Engineer: The target is a reverse transcriptase zinc-binding domain-containing protein from Paniceae, possibly just one domain of it.

Its sequence is: MLLYSMSVQVGDGKQTLFWTDRWIEGRSIAEIAPCLLQAVGPRIRKKRTVYEGLQDRKWVKDITGALMVQVLLDYLNIWDKLEMITLDDVAPDRVKVGYHQRQSLNLNH

The starting antibody Fv is: VH: QVQLVQSGAEVKKPGASVKVSCKASGYKSPLVTFHWVRQAPGQGLEWMGEISFRSGKPNYNEKFNTRVTMTRDTSTSTVYMELSSLRSEDTAVYYCVLVSLLSPGANDGYWGQGTTVTVSS VL: DIQLTQSPSFLSASVGDRVTITCSASTSLLSVEWYQQKPGKAPKLLIYTFGRLASGVPSRFSGSGSGTEFTLTISSLQPEDFATYYCHQDMSDPHTFGQGTKLEIK

Predicted structure:
């Protein structure tokens, strides 16, 4: 069976979900900072776009659960990664598909 | 492969309770949520609520919040939905749905086969 | 609750036809999801957030729309596409589904 991953190359950030899409160097916040993600309400995960989340750091206000030590560490890690990101307001977001094989056998190439 | 196997069909009288189980296998991370969705005969789909597998914290549709209880057992990888004070309108097929938080966009994932609950006098 | 209203409720079409199903939302949404359900079976996800195809779904299926109006399009109808189709939103509690569109193949 072919295994694949989907990521997003962010342009204007209006069609990319901040908390759950793989938009940070091919990874999602769910993968980078799972404890932080669990401090965010499930409906916010489904509606916060990257565009909205970066406006005045609105993503910080999405964090409403308990701030355990690992949540705080995840928060600081995400803060650092996002500080240097600039959106391109004239480019659309693009979904990218990567294929990989689990073993040396490549049945679908 | 992720598989969800639900408990068998149930026939109940009005006023009784039903507890439907959903045993999951093949998922790779405890970062999953289970949703319950029902479908009355000849009708559409109705979301009943969800439960985080890792925390066990439920989130119910307000329509059912006084009658539904969702629980999970991490040792058996099983989630439960209990619906009390049954009415004939509760006759439906009940589905469990596993959604991985690691899926892109946290999209809907894997559906159980459904459990038919019939409420009649 | 966010109401999703599908149009049409029933559709009859021939193999090879282009089919369009509409979902209207009572409030503005980023996107909707689309499910296919065949008799006696659980629903199957076709289209998720922002019109993206679910894994294993043929490219003849596409989703589009924004705001309050969304469409599912099947570009060349196949015999296996006979089913009931539902739109779905999970942006607000409770999650809600459209009433369904039954597609029959002539």
């Amino acid at each position: 069976m072919l295994l694949y991953s989907m990521s997003v190359q962010v342009g204007d950030g209006k069609q990319t979900l901040f908390w759950t899409d793989r938009w940070i160097e091919g990874r999602s916040i769910a993968e980078i900072a799972p404890c932080l993600l669990q401090a965010v309400g499930p409906r916010i995960r489904k509606k916060r776009t990257v565009y909205e989340g970066l406006q005045d750091r609105k993503w910080v206000k999405d964090i409403t659960g308990a701030l355990m030590v690992q949540v705080l560490l995840d928060y600081l890690n995400i803060w650092d990664k996002l500080e240097m990101i600039t959106l391109d307001d004239v480019a659309p977001d693009r979904v990218k598909v990567g294929y990989h094989q689990r073993q040396s056998l490549n049945l679908n190439h | 492969q992720v598989q969800l196997v639900q408990s068998g069909a149930e026939v109940k009288k009005p006023g009784a309770s039903v507890k439907v189980s959903c045993k999951a296998s093949g998922y790779k991370s405890p970062l999953v949520t289970f949703h319950w969705v029902r479908q009355a005969p000849g009708q559409g789909l109705e979301w009943m609520g969800e439960i985080s597998f890792r925390s066990g914290k439920p989130n119910y549709n307000e329509k059912f919040n006084t009658r539904v209880t969702m629980t999970r057992d991490t040792s058996t990888s099983t989630v439960y939905m209990e619906l009390s004070s049954l009415r004939s309108e509760d006759t439906a097929v009940y589905y469990c749905v596993l959604v991985s938080l690691l899926s892109p966009g946290a999209n809907d994932g894997y559906w159980g086969q459904g459990t038919t609950v019939t409420v009649s006098s | 609750d966010i109401q999703l209203t599908q149009s049409p409720s029933f559709l009859s079409a021939s193999v090879g036809d282009r089919v369009t199903i509409t979902c209207s939302a009572s409030t503005s949404l980023l996107s909707v999801e689309w499910y296919q359900q065949k008799p006696g079976k659980a629903p199957k996800l076709l289209i998720y957030t922002f019109g993206r195809l679910a894994s294993g779904v043929p490219s003849r299926f596409s989703g589009s729309g924004s705001g309050t109006e969304f469409t599912l399009t099947i570009s060349s109808l196949q015999p296996e596409d006979f089913a009931t189709y539902y739109c779905h939103q999970d942006m607000s509690d409770p999650h809600t589904f459209g009433q369904g569109t039954k597609l029959e193949i002539k």

Where does the antibody sit?

Analyst: On helices and loops that include target Gln15 to Leu17, Thr20 to Arg22, and parts of the stretch from Ala30 to Thr49. Numbering is sequential along each chain, not by an antibody scheme. All structures and outcomes here are computed predictions, untested by experiment.

Engineer: What does VL His95Asp do?

Analyst: His95, in CDR-L3, lies against target Arg43 and hydrogen-bonds to it. The mutant is expected to be a stronger binder and becomes the baseline. Aspartate forms a salt bridge with Arg43, whose positive charge probably suits a carboxylate better than a mostly neutral histidine.

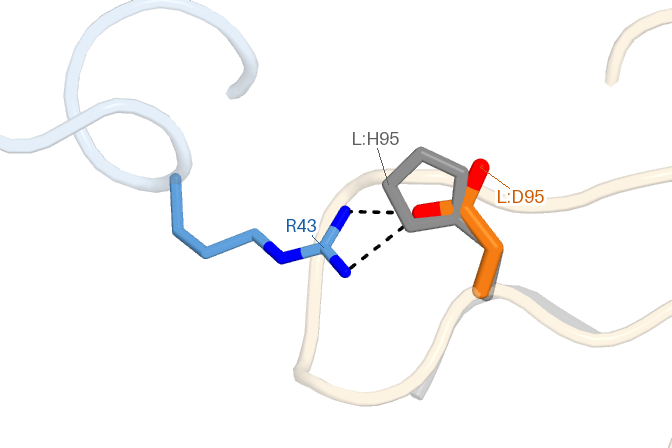
VL His95Asp beside target Arg43, with the old side chain gray, the new one orange and the target blue. Only one of the repeated predictions is pictured each time, with dashes for its possible hydrogen bonds; only those that persist from model to model count as bonds in the text.

Engineer: And VH Arg54Glu with VL Phe50Leu?

Analyst: Arg54 rests on target Gln38, while Phe50, in CDR-L2, covers target Gln15, Thr16 and Leu17. The modelled interaction gets weaker. Glutamate only grazes Gln38 and leucine misses Thr16, so either loss could be responsible.

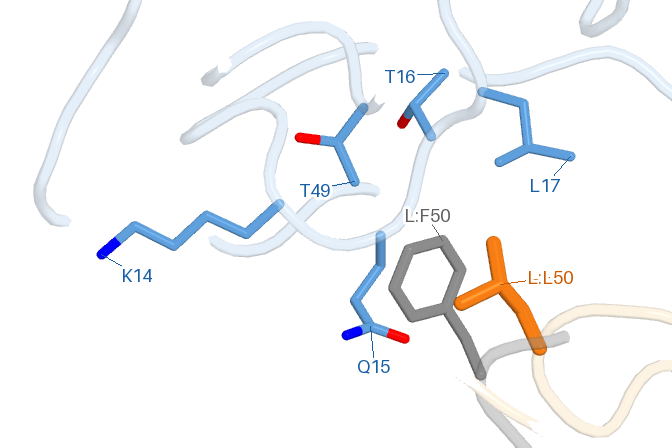
VL Phe50Leu with target Gln15, Thr16 and Leu17.

Engineer: What about VL Thr49Ala?

Analyst: Thr49, in CDR-L2, leans on target Leu17. The modelled interaction is essentially unchanged, and the baseline keeps threonine. Alanine hardly reaches Leu17, suggesting that this contact contributes little.

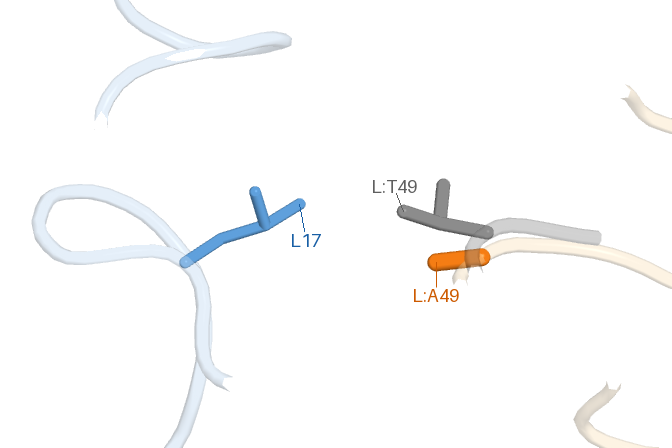
VL Thr49Ala next to target Leu17.

Engineer: How about VH Ser52Glu with VH Asn107Gly?

Analyst: Ser52, in CDR-H2, just brushes target Gln38, and Asn107, in CDR-H3, has no lasting target contact. The modelled interaction gets stronger, so both mutations join the baseline. Glu52 makes a salt bridge with target Arg45, a plausible cause. Gly107 has no steady contact either, but could affect the loop's shape.

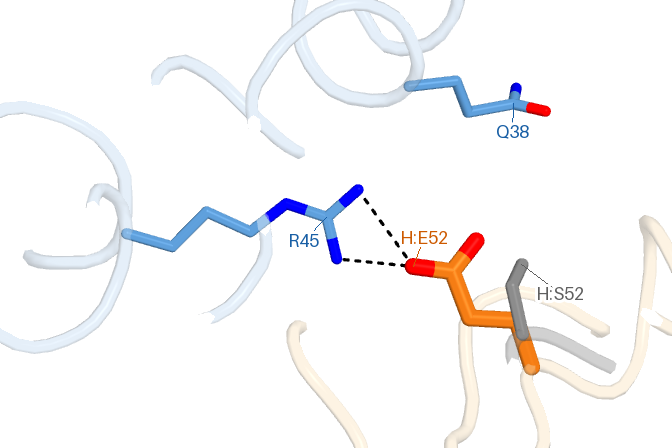
VH Ser52Glu with target Gln38 and Arg45.

Engineer: What happens with VL Phe50Thr?

Analyst: This replaces the ring lying across target Gln15 to Leu17. The mutant is expected to be a much weaker binder. No reliable binding pose emerges, perhaps because small, polar threonine cannot cover that loop as the broad ring does.

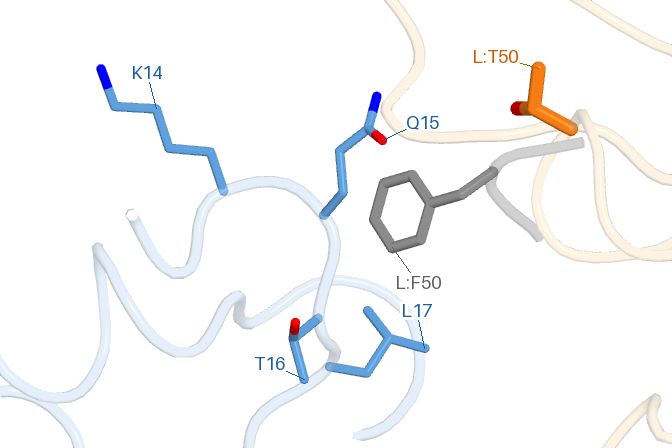
VL Phe50Thr laid onto the earlier design's pose, near target Lys14 to Leu17.

Engineer: And VL Arg52Lys with VL Asp93Glu?

Analyst: Arg52, in CDR-L2, hydrogen-bonds to the target's Gln15 backbone, pairs with its Asp21 and touches its Val95. Asp93, in CDR-L3, forms a salt bridge with target Arg43. The modelled interaction gets much weaker. The new residues still touch Val95 and Arg43, but those polar links vanish, although VH Glu50 gains a bridge to Arg43. Preserving charge apparently does not preserve geometry.

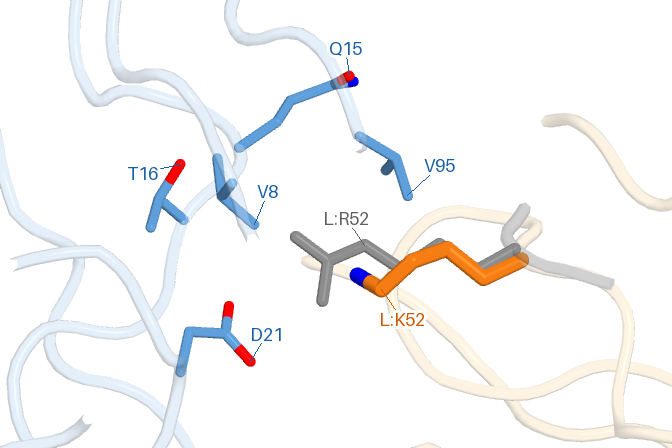
VL Arg52Lys with target Gln15, Asp21 and Val95.

Engineer: What of VH Glu50Arg with VH Leu102Ser?

Analyst: Glu50, in CDR-H2, only skims target Pro42 and Arg43 in the baseline. Leu102, in CDR-H3, sits against target Ala30 and Glu31, with a backbone hydrogen bond to Arg22. This mutant is expected to be a weaker binder. Arg50 meets Pro42 but brings positive charge near Arg43. Ser102 loses Glu31, and its backbone bond moves to target Ser28. Repulsion, reduced packing or both may outweigh contacts gained elsewhere.

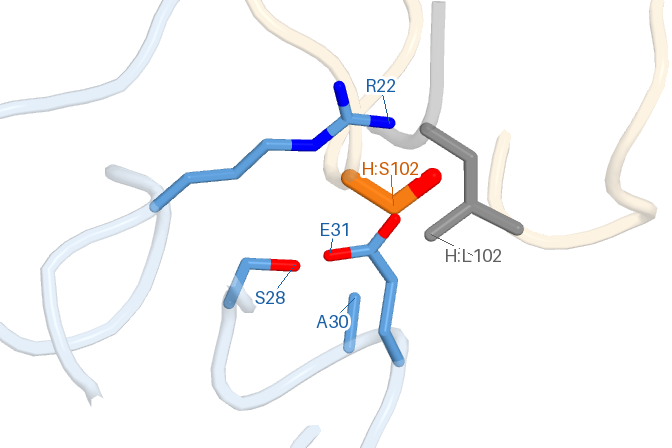
VH Leu102Ser among target Arg22, Ser28, Ala30 and Glu31.

Engineer: How does VL Phe50Tyr with VL Asp90His fare?

Analyst: Phe50 covers the target's Gln15 loop. Asp90, in CDR-L3, has a salt bridge to target Lys46 and a backbone hydrogen bond to Arg43. The modelled interaction gets far weaker, with no dependable pose from which to read contacts. Removing an acid beside Lys46 could hurt, as could tyrosine's added hydroxyl.

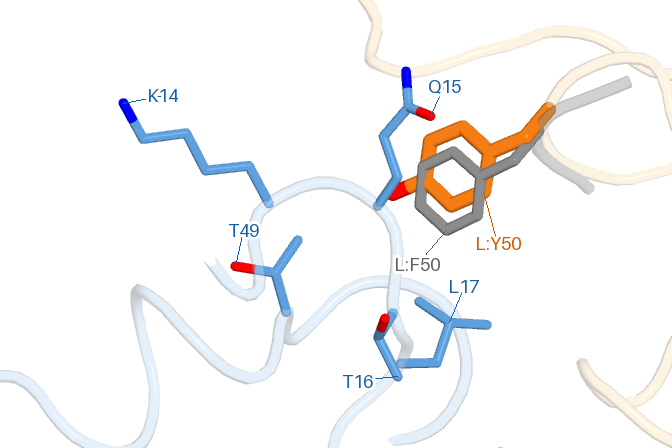
VL Phe50Tyr beside target Lys14 to Leu17.

Engineer: And VH Leu102Tyr with VL Pro94Val?

Analyst: Leu102 contacts target Arg22, Ala30 and Glu31, while Pro94, in CDR-L3, grazes target Arg43. A weaker binder is expected. Tyrosine keeps only Ala30, and valine has no steady contact. VL Met91 loses target Lys47 and VL Asp93 loses Arg43, though VH Glu50 and VL Ser92 pick that arginine up. Tyrosine may fit poorly, or proline may be needed to position its neighbours.

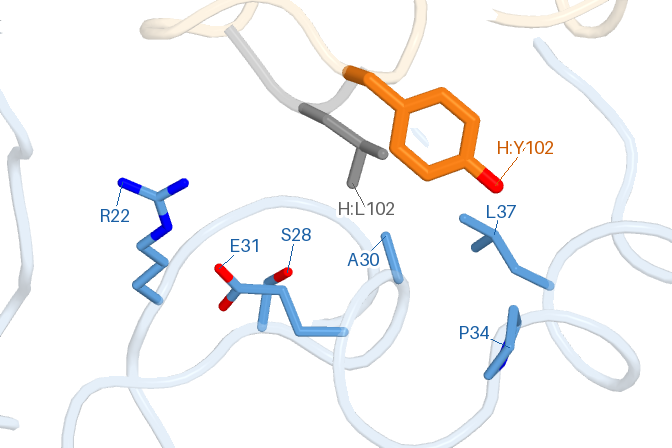
VH Leu102Tyr with target Arg22, Ala30 and Glu31.

Engineer: What does VL Asp95His do?

Analyst: Asp95 is paired with target Arg43, and this restores the starting residue. The modelled interaction gets weaker. Histidine again offers packing and a hydrogen bond in place of the salt bridge, supporting the idea that negative charge matters here.

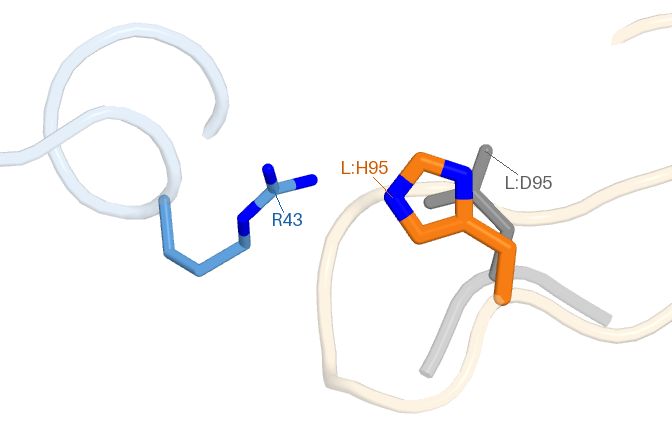
VL Asp95His next to target Arg43.

Engineer: And VL Arg52Lys alone?

Analyst: Arg52 engages the target's Gln15 backbone, Asp21 and Val95. The mutant is expected to be a much weaker binder. Lysine keeps the Asp21 salt bridge and the Val95 contact but loses the hydrogen bond. Arginine's branched guanidinium group can probably serve both polar partners at once, where lysine's amine cannot.

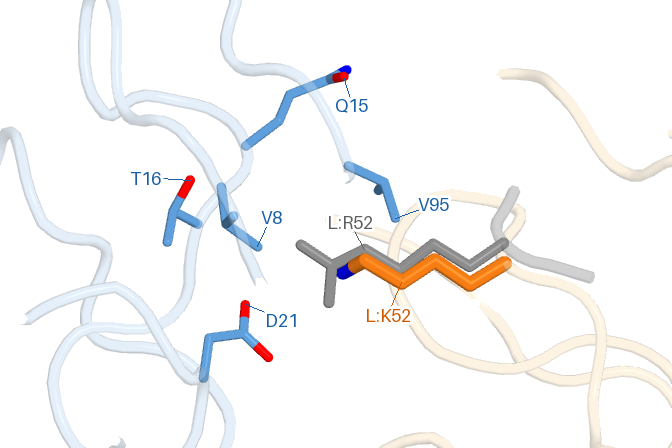
VL Arg52Lys among target Gln15, Asp21 and Val95.

Engineer: How about VH Arg54Asp with VL Arg52His?

Analyst: Arg54 now only brushes target Gln38, while Arg52 links target Gln15, Asp21 and Val95. The modelled interaction gets much weaker. Aspartate still brushes Gln38, and histidine retains only Val95. The lost polar links are the likelier cause, though the mutations are not separated.

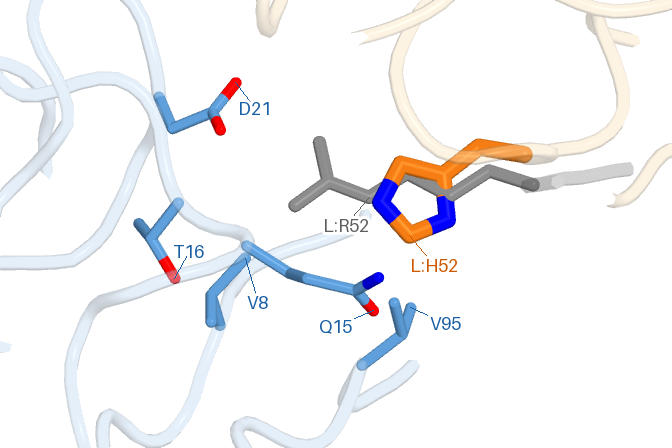
VL Arg52His with target Gln15, Asp21 and Val95.

Engineer: What about VH Leu102Lys with VL Phe50Leu?

Analyst: Leu102 meets target Arg22, Ala30 and Glu31, and Phe50 spans target Gln15 to Leu17. A far weaker binder is expected. Lysine merely grazes Ala30, and leucine again misses Thr16. VH Leu101 also loses target Leu37, and VL Leu30 loses target Lys47, suggesting that packing loosens across both chains.

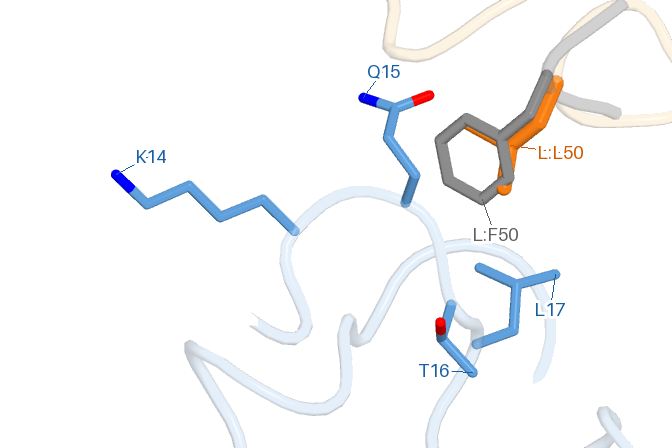
VL Phe50Leu beside target Lys14 to Leu17.

Engineer: And VL Leu30Tyr with VL Phe50His?

Analyst: Leu30, in CDR-L1, rests on target Lys47 and Thr49, and Phe50 on the target's Gln15 loop. The modelled interaction gets much weaker. The antibody cannot be placed with confidence, so contacts cannot show whether tyrosine's bulk or histidine's polarity is to blame.

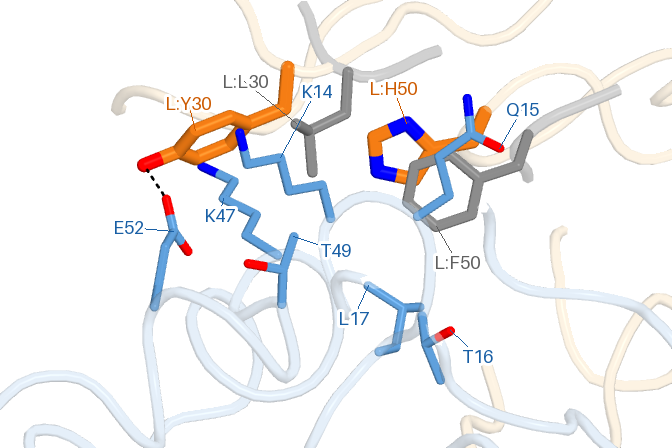
VL Phe50His and Leu30Tyr with target Lys14 to Leu17, Lys47 and Thr49.

Engineer: What happens with VH Glu52Ser and VL Phe50Val?

Analyst: Glu52 pairs with target Arg45, and Phe50 lies over target Gln15 to Leu17. This mutant is expected to be a much weaker binder, and its pose is uncertain. Removing both the acid and the ring plausibly costs it two separate footholds.

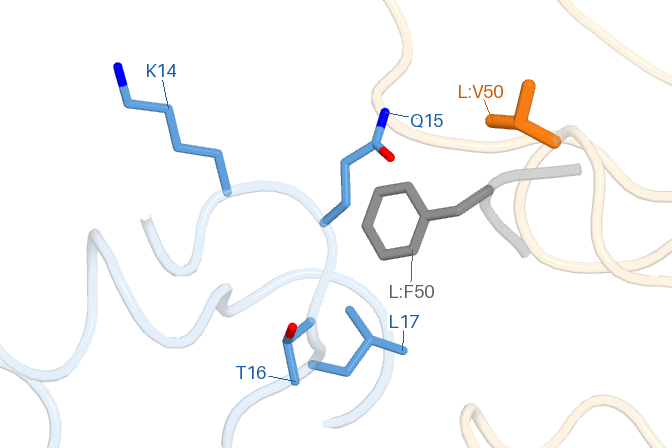
VL Phe50Val laid onto the earlier design's pose, near target Lys14 to Leu17.

Engineer: And VL Pro94Lys with VL Asp95Tyr?

Analyst: Pro94 scarcely reaches target Arg43, while Asp95 forms a salt bridge with it. The modelled interaction gets far weaker. Lysine finds no steady partner, and tyrosine hydrogen-bonds to target Lys46 instead. VL Asp90 loses its bond to Arg43, and VL Leu30 and Thr49 lose packing. A less acidic, possibly reshaped CDR-L3 probably suits this basic patch poorly.

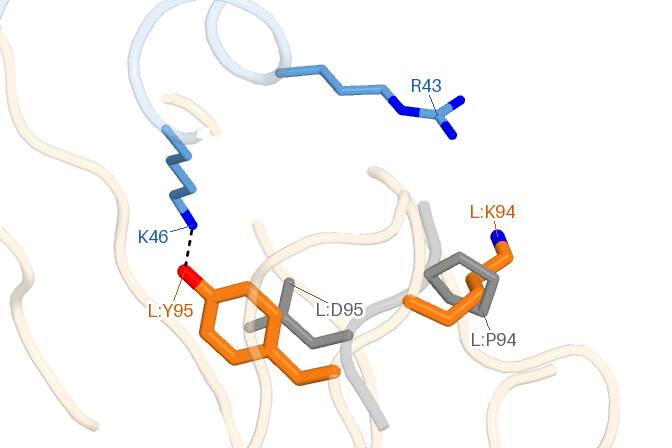
VL Asp95Tyr and Pro94Lys with target Arg43 and Lys46.

Engineer: Which design comes out best overall?

Analyst: The baseline carrying VL His95Asp, VH Ser52Glu and VH Asn107Gly. It is expected to be a much stronger binder than the start, with moderate confidence in its predicted interface.

Its sequence is: VH: QVQLVQSGAEVKKPGASVKVSCKASGYKSPLVTFHWVRQAPGQGLEWMGEIEFRSGKPNYNEKFNTRVTMTRDTSTSTVYMELSSLRSEDTAVYYCVLVSLLSPGAGDGYWGQGTTVTVSS VL: DIQLTQSPSFLSASVGDRVTITCSASTSLLSVEWYQQKPGKAPKLLIYTFGRLASGVPSRFSGSGSGTEFTLTISSLQPEDFATYYCHQDMSDPDTFGQGTKLEIK

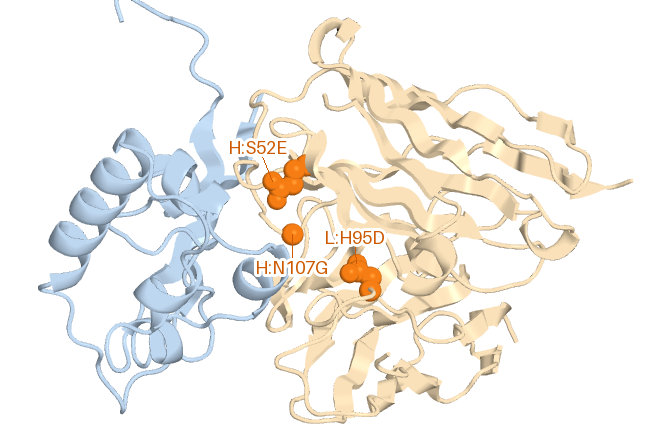
The whole final complex, with the target pale blue, the binder pale orange and side chains that differ from the start as orange spheres.

Engineer: So what does this target want from a binder?

Analyst: The predictions favor acids facing its basic helix: VL Asp95 and Asp93 at target Arg43, VL Asp90 at Lys46, and VH Glu52 at Arg45. Of these, only Asp95 is isolated by single mutations. In CDR-L2, they favor arginine at VL 52, linking the target's Gln15 backbone and Asp21, and phenylalanine at VL 50, covering target Gln15 to Leu17. Neighbouring VL Thr49 tolerates alanine. Leucines at VH 102 and VL 30 appear useful for packing, and VL Pro94 perhaps for loop shape, though that evidence comes from paired mutations.

The predictions argue against adding positive charge near target Arg43, shrinking VL Phe50, and assuming that a side chain of the same charge will keep the same hydrogen bonds.